# Shaping a minibinder against a HIT family protein

A tryptophan set in a loop is the most distinctive residue of this binding site on a histidine triad (HIT) family protein from Actinomycetes. All structures and binding effects described here are predictions, and none has been measured.

Target: METPVDAGMCLDGTMSPTHEPPDYDCPFCCLISGDATGLTNQRDVVRRTSGATAIMSPHWWLHNPAHVIVVPNTHHENLYDLPAPAGHAVSDLVREMAVALRHVYDCEGITTNQNNEPAGYQDVWHFHVHVLPRYRADGLYRTAPQVRLSSVDERAPYLDRLADYFAQRS

Starting binder: MSKEDKDISFQFARIYKLFKVLGRNGIKLPDEFVEVLSEYKQKALKYLREGNYEKFTKVMEEAYNYAKKYYSDRGINLDELFKK

Backbone model:
Amino acid sequence: METPVDAGMCLDGTMSPTHEPPDYDCPFCCLISGDATGLTNQRDVVRRTSGATAIMSPHWWLHNPAHVIVVPNTHHENLYDLPAPAGHAVSDLVREMAVALRHVYDCEGITTNQNNEPAGYQDVWHFHVHVLPRYRADGLYRTAPQVRLSSVDERAPYLDRLADYFAQRS
Amino acid sequence: MSKEDKDISFQFARIYKLFKVLGRNGIKLPDEFVEVLSEYKQKALKYLREGNYEKFTKVMEEAYNYAKKYYSDRGINLDELFKK
């Protein structure tokens, strides 16, 4: 199939913002295709649907460990270029993850956020929604400077609990 | 896209590609390596929040050079692996 327009071009022929470098080696596409990224591997994949994939984040906020990231299975850089079917698939899986986290983590609330462009703090050029467990007085927005990388060993027990949750509902 | 935006994009893309290349080749990421990279990430994000793009770039390049040396000391040439 030949595309009629270049990547990043809007339907009206104007260029939408794009920050993805040429030949971008997308870490989310890598995980979706069954590979590993070094920081994350297939064990971190929490849930797959026909349109979207949920992955446990290796980057943990101080009081909000083990949040998940939901991505469309097809590569779309940001919110502006996200086709409606991909957006719907992501939204459906975000809802499913929010319910799962509330049950499994017994958290008191859920925050979702999504970043676009460098000024919006996007750091991976594939649309993704963070689904974060919240607890009263957890100070999510104040603890951003304390975001750290989690280890495989730290993630394992949370991944096991989420896997059990989904196995019981299959 | 501004020069700063292009550089930010490149720096993030390169460091994530580093992790992918290591993982694809079955090369372990020991805890001490990951912890040092986490410290670089926190420092880089601090400068990015301050709008200090020059220092952001410098820290990200230091992180990449640290990774190259870490694995070079262990007999692994990252530049060679990046060739695919």
């Amino acid at each position: 199939m030949e595309t009629p327009v270049d990547a990043g071009m809007c339907l009206d022929g104007t260029m939408s913002p794009t920050h993805e470098p040429p030949d971008y080696d997308c870490p989310f596409c890598c995980l979706i295709s069954g590979d590993a990224t070094g920081l994350t591997n297939q064990r971190d994949v929490v849930r797959r649907t026909s349109g979207a994939t949920a992955i446990m984040s290796p980057h943990w906020w101080l009081h909000n460990p083990a949040h998940v990231i939901v991505v469309p299975n097809t590569h779309h850089e940001n919110l502006y270029d996200l086709p409606a079917p991909a957006g719907h698939a992501v939204s459906d899986l975000v809802r499913e993850m929010a319910v799962a986290l509330r049950h499994v983590y017994d958290c008191e609330g859920i925050t979702t956020n999504q970043n676009n462009e460098p000024a919006g703090y996007q750091d991976v050029w594939h649309f993704h929604v963070h689904v974060l467990p919240r607890y009263r007085a957890d100070g999510l927005y104040r603890t951003a400077p304390q975001v750290r990388l989690s280890s495989v060993d730290e993630r394992a027990p949370y991944l096991d609990r989420l896997a059990d949750y989904f196995a019981q509902r299959s | 896209m501004s020069k700063e935006d292009k550089d930010i994009s490149f720096q993030f893309a390169r460091i994530y590609k580093l992790f992918k290349v290591l993982g694809r080749n079955g090369i372990k990421l020991p805890d001490e390596f990951v912890e040092v990279l986490s410290e670089y990430k926190q420092k880089a994000l601090k400068y990015l929040r301050e709008g200090n793009y020059e220092k952001f770039t410098k820290v990200m390049e230091e992180a990449y050079n640290y990774a190259k040396k870490y694995y070079s000391d262990r007999g692994i040439n990252l530049d060679e692996l990046f060739k695919k």

The 84-residue binder meets the target mainly through two helices. Every mutation is in the binder, and each mutant is compared with the parent sequence, the best design up to that point.

## The second helix and the loop before it

Problem: If L29I and V34L go into the binder, is the complex predicted to be more or less stable?

Solution: More stable, and this mutant becomes the parent sequence. In the loop, I29 keeps the contact with target G38. On the second helix, the longer L34 reaches target S151 as well as L149, while binder K41 gains a salt bridge to target D123. Neither mutation can be credited separately.

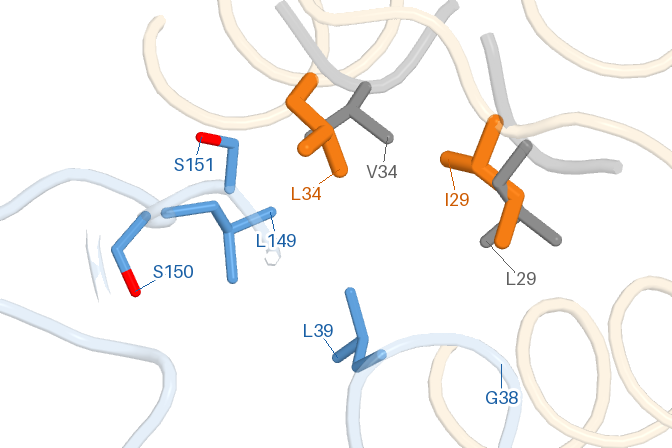
V34L and L29I near target G38, L149 and S151, with old side chains gray, new ones orange and target residues blue. The close-ups each come from a single predicted structure, whose polar contacts are dashed; the description keeps to bonds found in a majority of the models.

Problem: Should we worry that L34P might wreck binding?

Solution: Yes, binding is predicted to worsen greatly, so L34 stays. Leucine lies against target L149 and S151, whereas the proline mutant finds no reliable placement. Proline lacks a backbone NH and probably distorts the helix.

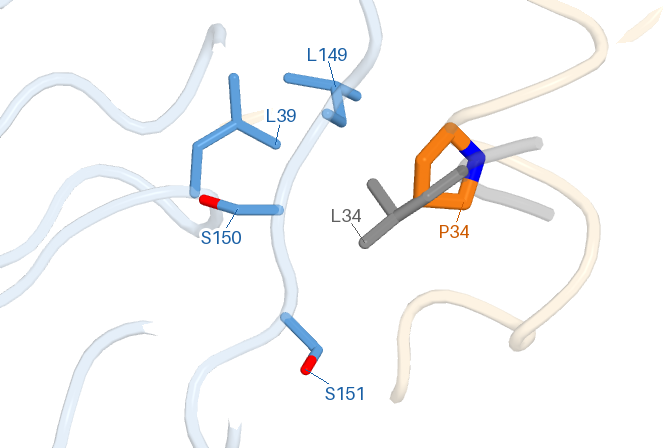
L34P beside target L39, L149 and S151.

## The first helix

Problem: Is a mutant with D5L and A13V preferred over the parent sequence for engaging the target?

Solution: No, the parent sequence is predicted to bind better. On the first helix, L5 keeps target P118 but loses H19, and V13 keeps target Y24 but loses P21. Binder Y16 also loses its hydrogen bond to target H59. Either mutation could be responsible.

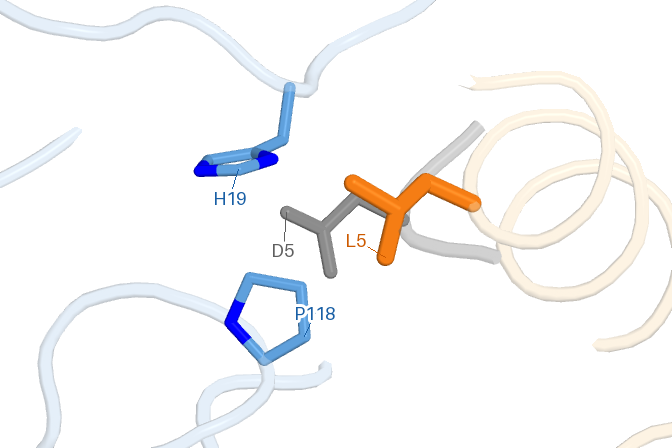
D5L beside target H19 and P118.

Problem: With F12R and F19S, is the modelled complex more or less stable?

Solution: Far less stable, and the pair is dropped. Binder F12 rests on target D123, and F19 on target L39; without these rings, no dependable binding arrangement emerges. Lost hydrophobic surface is a likely cause, though the two effects cannot be separated.

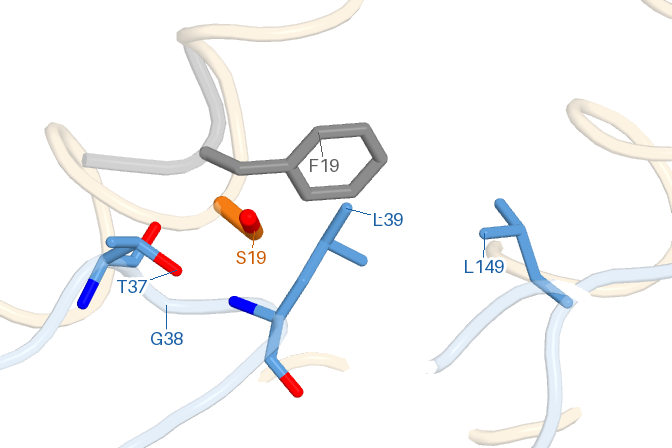
F19S, with the mutant laid onto the earlier design's pose, near target G38, L39 and L149.

Problem: Is there reason to fear for binding with F19W?

Solution: No, predicted binding is about unchanged, and F19 stays. Tryptophan keeps target L39 and reaches L149, but binder K20 loses its packing against target T37. The larger ring seems to fit without a net benefit.

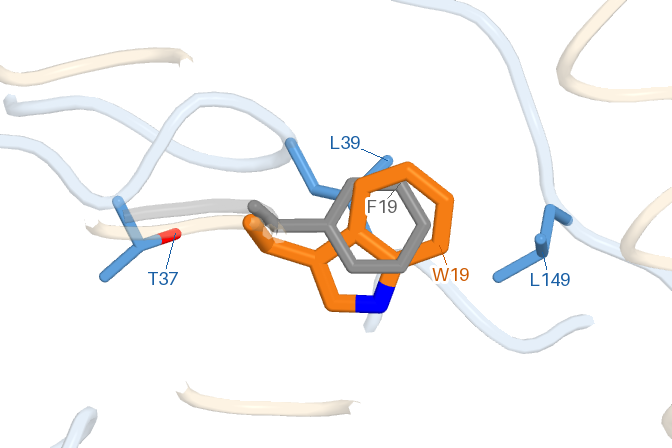
F19W among target T37, L39 and L149.

Problem: Does the F19M mutant engage the target better than the parent sequence?

Solution: No, the parent sequence has the better predicted binding. Methionine still touches target L39, so the contacts do not explain the decline. A flexible chain may cover that leucine less well than a flat ring.

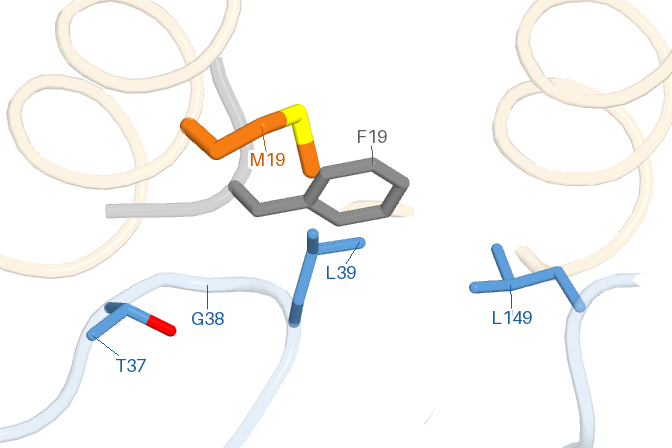
F19M near target G38, L39 and L149.

Problem: Does K20R make the predicted complex more or less stable?

Solution: More stable, and K20R is carried forward. Like lysine, arginine packs against target D25, C30 and T37 and forms a salt bridge with D25. It adds another to target D35, while binder L48 gains contact with target Y121. The extra reach may help, though these contacts do not establish charge as the cause.

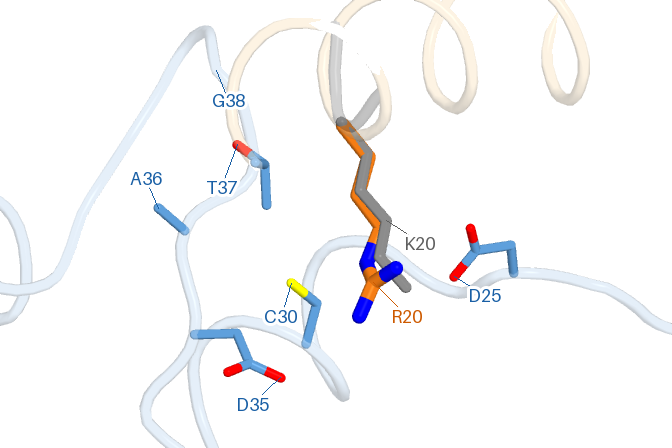
K20R among target D25, C30, D35 and T37.

Problem: Should we be concerned about A13W?

Solution: Yes, predicted binding is much worse, so A13 stays. Tryptophan touches the same target P21 and Y24 as alanine, but binder S9 loses its hydrogen bond to the backbone of target H19. The bulky ring probably keeps the helix from settling close.

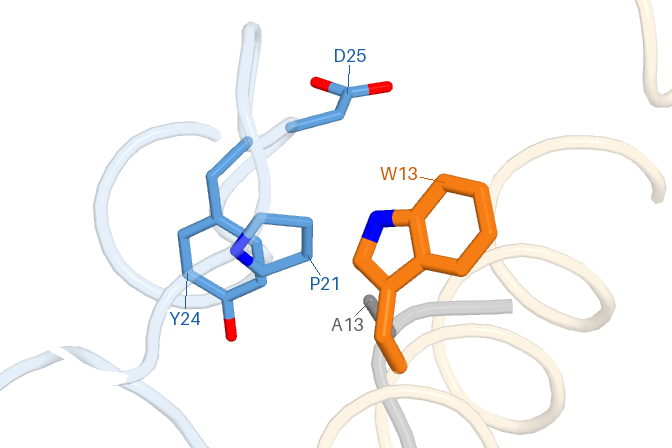
A13W beside target P21 and Y24.

Problem: Is the Y16R mutant preferable to the parent sequence?

Solution: No, the parent sequence is predicted to bind far better. Y16 packs against target H59, D123 and V124 and hydrogen-bonds to H59 and D123. With arginine, the binder cannot be placed with confidence. Despite the nearby aspartate, a positive charge seems a poor replacement for a ring and hydroxyl.

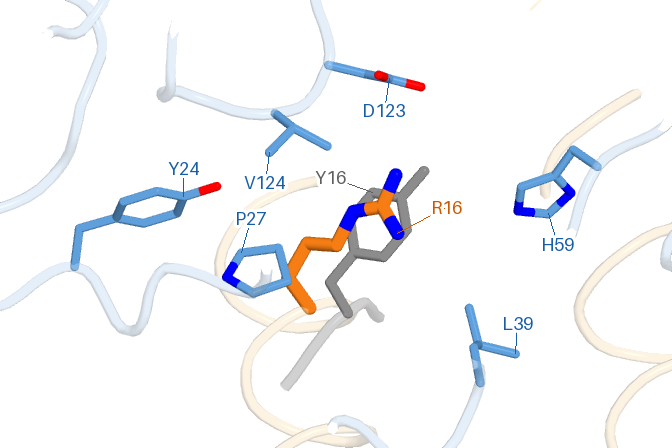
Y16R among target P27, H59, D123 and V124.

Problem: If R20L goes in, is the computed complex more or less stable?

Solution: More stable, and L20 joins the parent sequence. The salt bridges to target D25 and D35 vanish, but leucine keeps the packing on D25, C30 and T37 and adds P27. The backbone hydrogen bond to target T37 survives. Nonpolar coverage appears to matter more here than charge pairing, which has to compete with water.

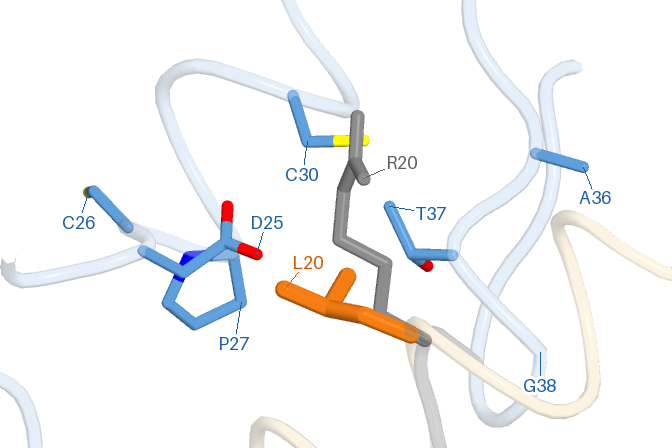
R20L among target D25, P27, C30 and T37.

## Where the two helices meet the target's loops

Problem: Should we worry about binding with L34K?

Solution: Yes, it is predicted to worsen sharply, and L34 is retained. The packing on target L149 and S151 gives way to a complex with no trustworthy arrangement. Lysine suits helices, so the likely trouble is a charge in a hydrophobic spot.

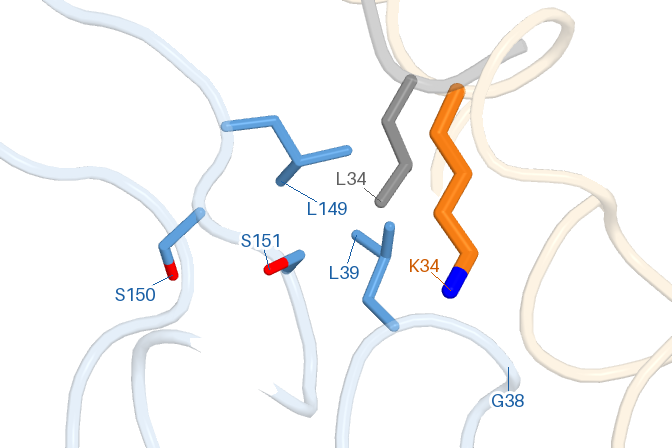
L34K near target L39, L149 and S151.

Problem: Is the K41R mutant favored over the parent sequence?

Solution: Yes, it is predicted to bind better and becomes the new parent sequence. In the preceding model, K41 on the second helix touches target H59 and V147 but no longer pairs with D123. Arginine gives up V147, keeps H59 and forms that salt bridge. Its longer, broader charged end plausibly meets the aspartate more easily.

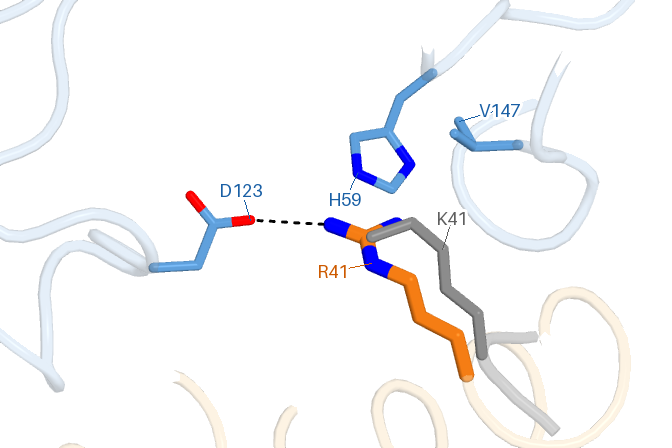
K41R among target H59, D123 and V147.

Problem: With G23S, is the modelled complex more or less stable?

Solution: About equally stable, so G23 stays. Late in the first helix, serine only grazes target A36, T37 and G38, as glycine does. Binder F19 gains contact with target G38, while binder Y16 and S38 lose hydrogen bonds to target H59 and L149, respectively.

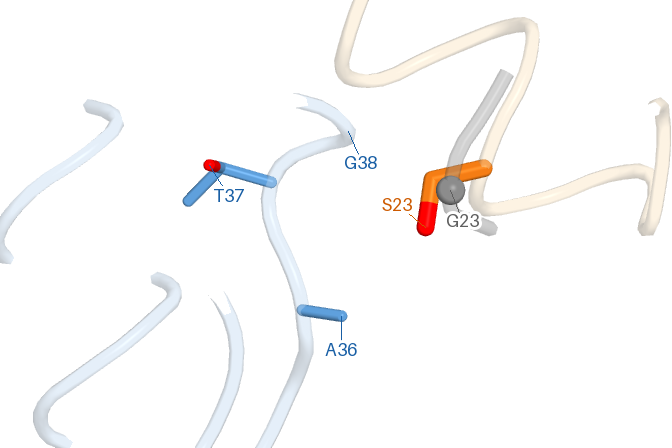
G23S beside target A36, T37 and G38.

Problem: Is F19H a cause for concern?

Solution: Yes, binding is predicted to worsen, and F19 remains. Histidine still meets target L39, but binder Y16 loses its hydrogen bond to target H59, and binder L20 its packing on target T37. Taken with the methionine and tryptophan mutants, this suggests that the position needs a ring that is large and mostly nonpolar.

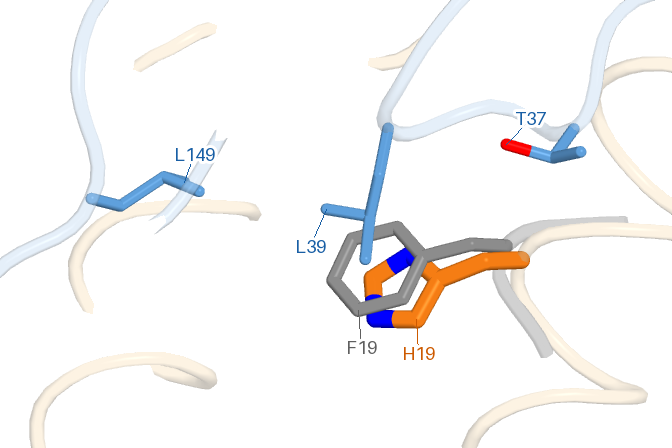
F19H near target T37, L39 and L149.

Problem: Would we choose the S38W mutant over the parent sequence?

Solution: No, the parent sequence is expected to bind better. On the second helix, S38 touches target R148 and hydrogen-bonds to the backbone of L149. Tryptophan spreads over target H59, V147, R148 and L149, bonding to the V147 backbone instead. However, binder Y16 and R41 lose their links to target H59, and binder L20 its backbone bond to target T37, which suggests crowding.

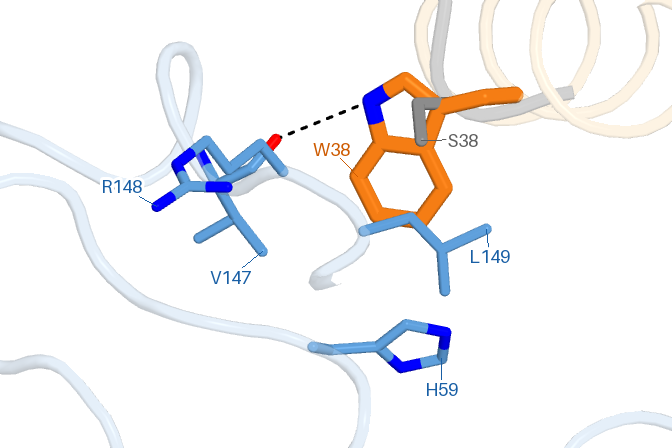
S38W among target H59, V147, R148 and L149.

Problem: Does S38Y leave the predicted complex more or less stable?

Solution: Less stable, so S38 stays. Tyrosine covers the same target residues as tryptophan, trading serine's bond to the L149 backbone for one to that of R148. Binder Y16 again loses its hydrogen bond to target H59, and binder R49 leaves target Y121. Both rings seem to gain contacts at other residues' expense.

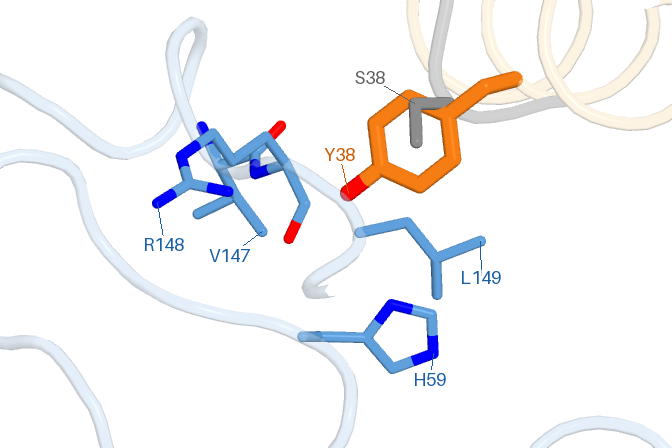
S38Y among target H59, V147, R148 and L149.

## The edges of the site

Problem: Should we worry that G23V and R49M together might spoil binding?

Solution: No, predicted binding is about the same, and the parent sequence is kept. V23 packs against target A36, T37 and G38, which glycine only skims. On the second helix, M49 adds target A144 and P145 to arginine's contact with Y121. Losses elsewhere may offset this: binder Y16 leaves target P27, and binder S38 leaves target R148.

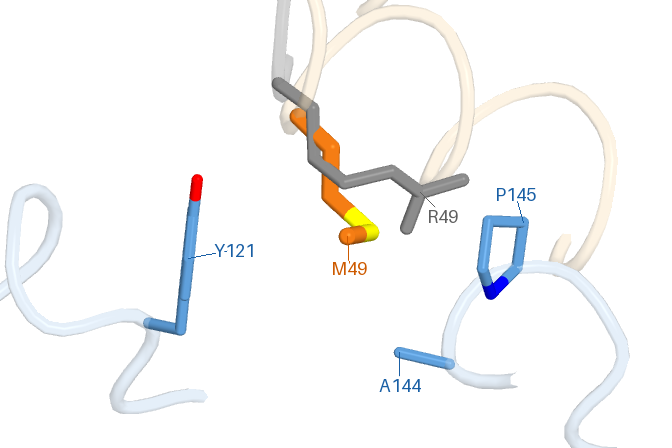
R49M beside target Y121, A144 and P145.

Problem: Is a mutant with S9A, G23S and R49Y preferred over the parent sequence?

Solution: Yes, it is predicted to bind better, and all three are kept. On the first helix, A9 gives up serine's hydrogen bond to the backbone of target H19 but still nestles against target H19 and W125. S23 now hydrogen-bonds to the backbone of target A36, and Y49 extends from target Y121 to A144 and P145. G23S alone makes little difference, which hints at the other mutations or their combination, but neither is isolated.

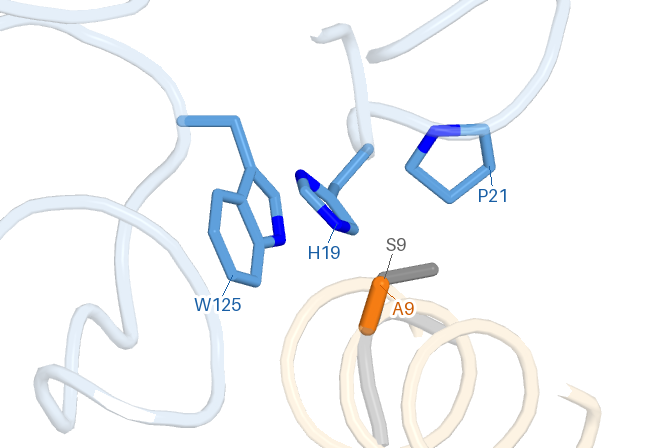
S9A near target H19, P21 and W125.

## The whole interface

The best design carries S9A, K20L, G23S, L29I, V34L, K41R and R49Y. It is predicted to bind far better than the starting binder, and its interface is modelled with confidence.

Final binder: MSKEDKDIAFQFARIYKLFLVLSRNGIKIPDEFLEVLSEYRQKALKYLYEGNYEKFTKVMEEAYNYAKKYYSDRGINLDELFKK

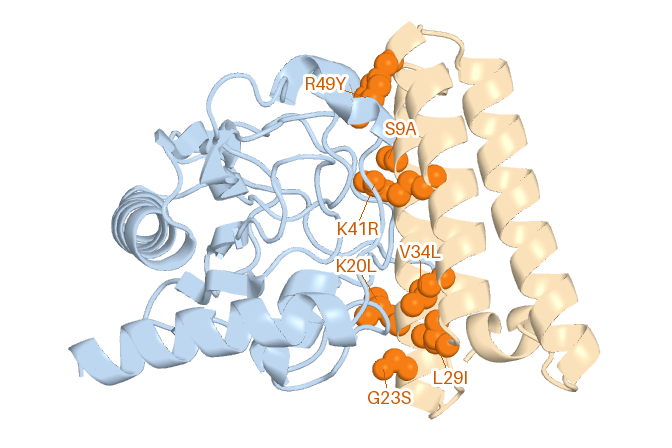
The final complex, with the target pale blue, the binder pale orange and side chains that differ from the start as orange spheres.

At the center, the predictions favor binder Y16 against target H59, D123 and V124, with R41 also pairing with D123. They favor hydrophobic side chains nearby: phenylalanine or tryptophan at binder position 19 over target L39, leucine at 20 against target P27 and C30, and leucine at 34 against target L149.

Small residues appear best at binder position 13, facing target P21 and Y24, and at 38, beside the backbone of target L149. Binder F12, A9, S23, I29 and Y49 belong to the favored design, but their individual benefits are unresolved.

The predictions argue against bulky rings at binder positions 13 and 38, arginine at 16, methionine or histidine at 19, and proline or lysine at 34. On this target, extra contacts appear worthwhile only when the rest of the interface stays well seated.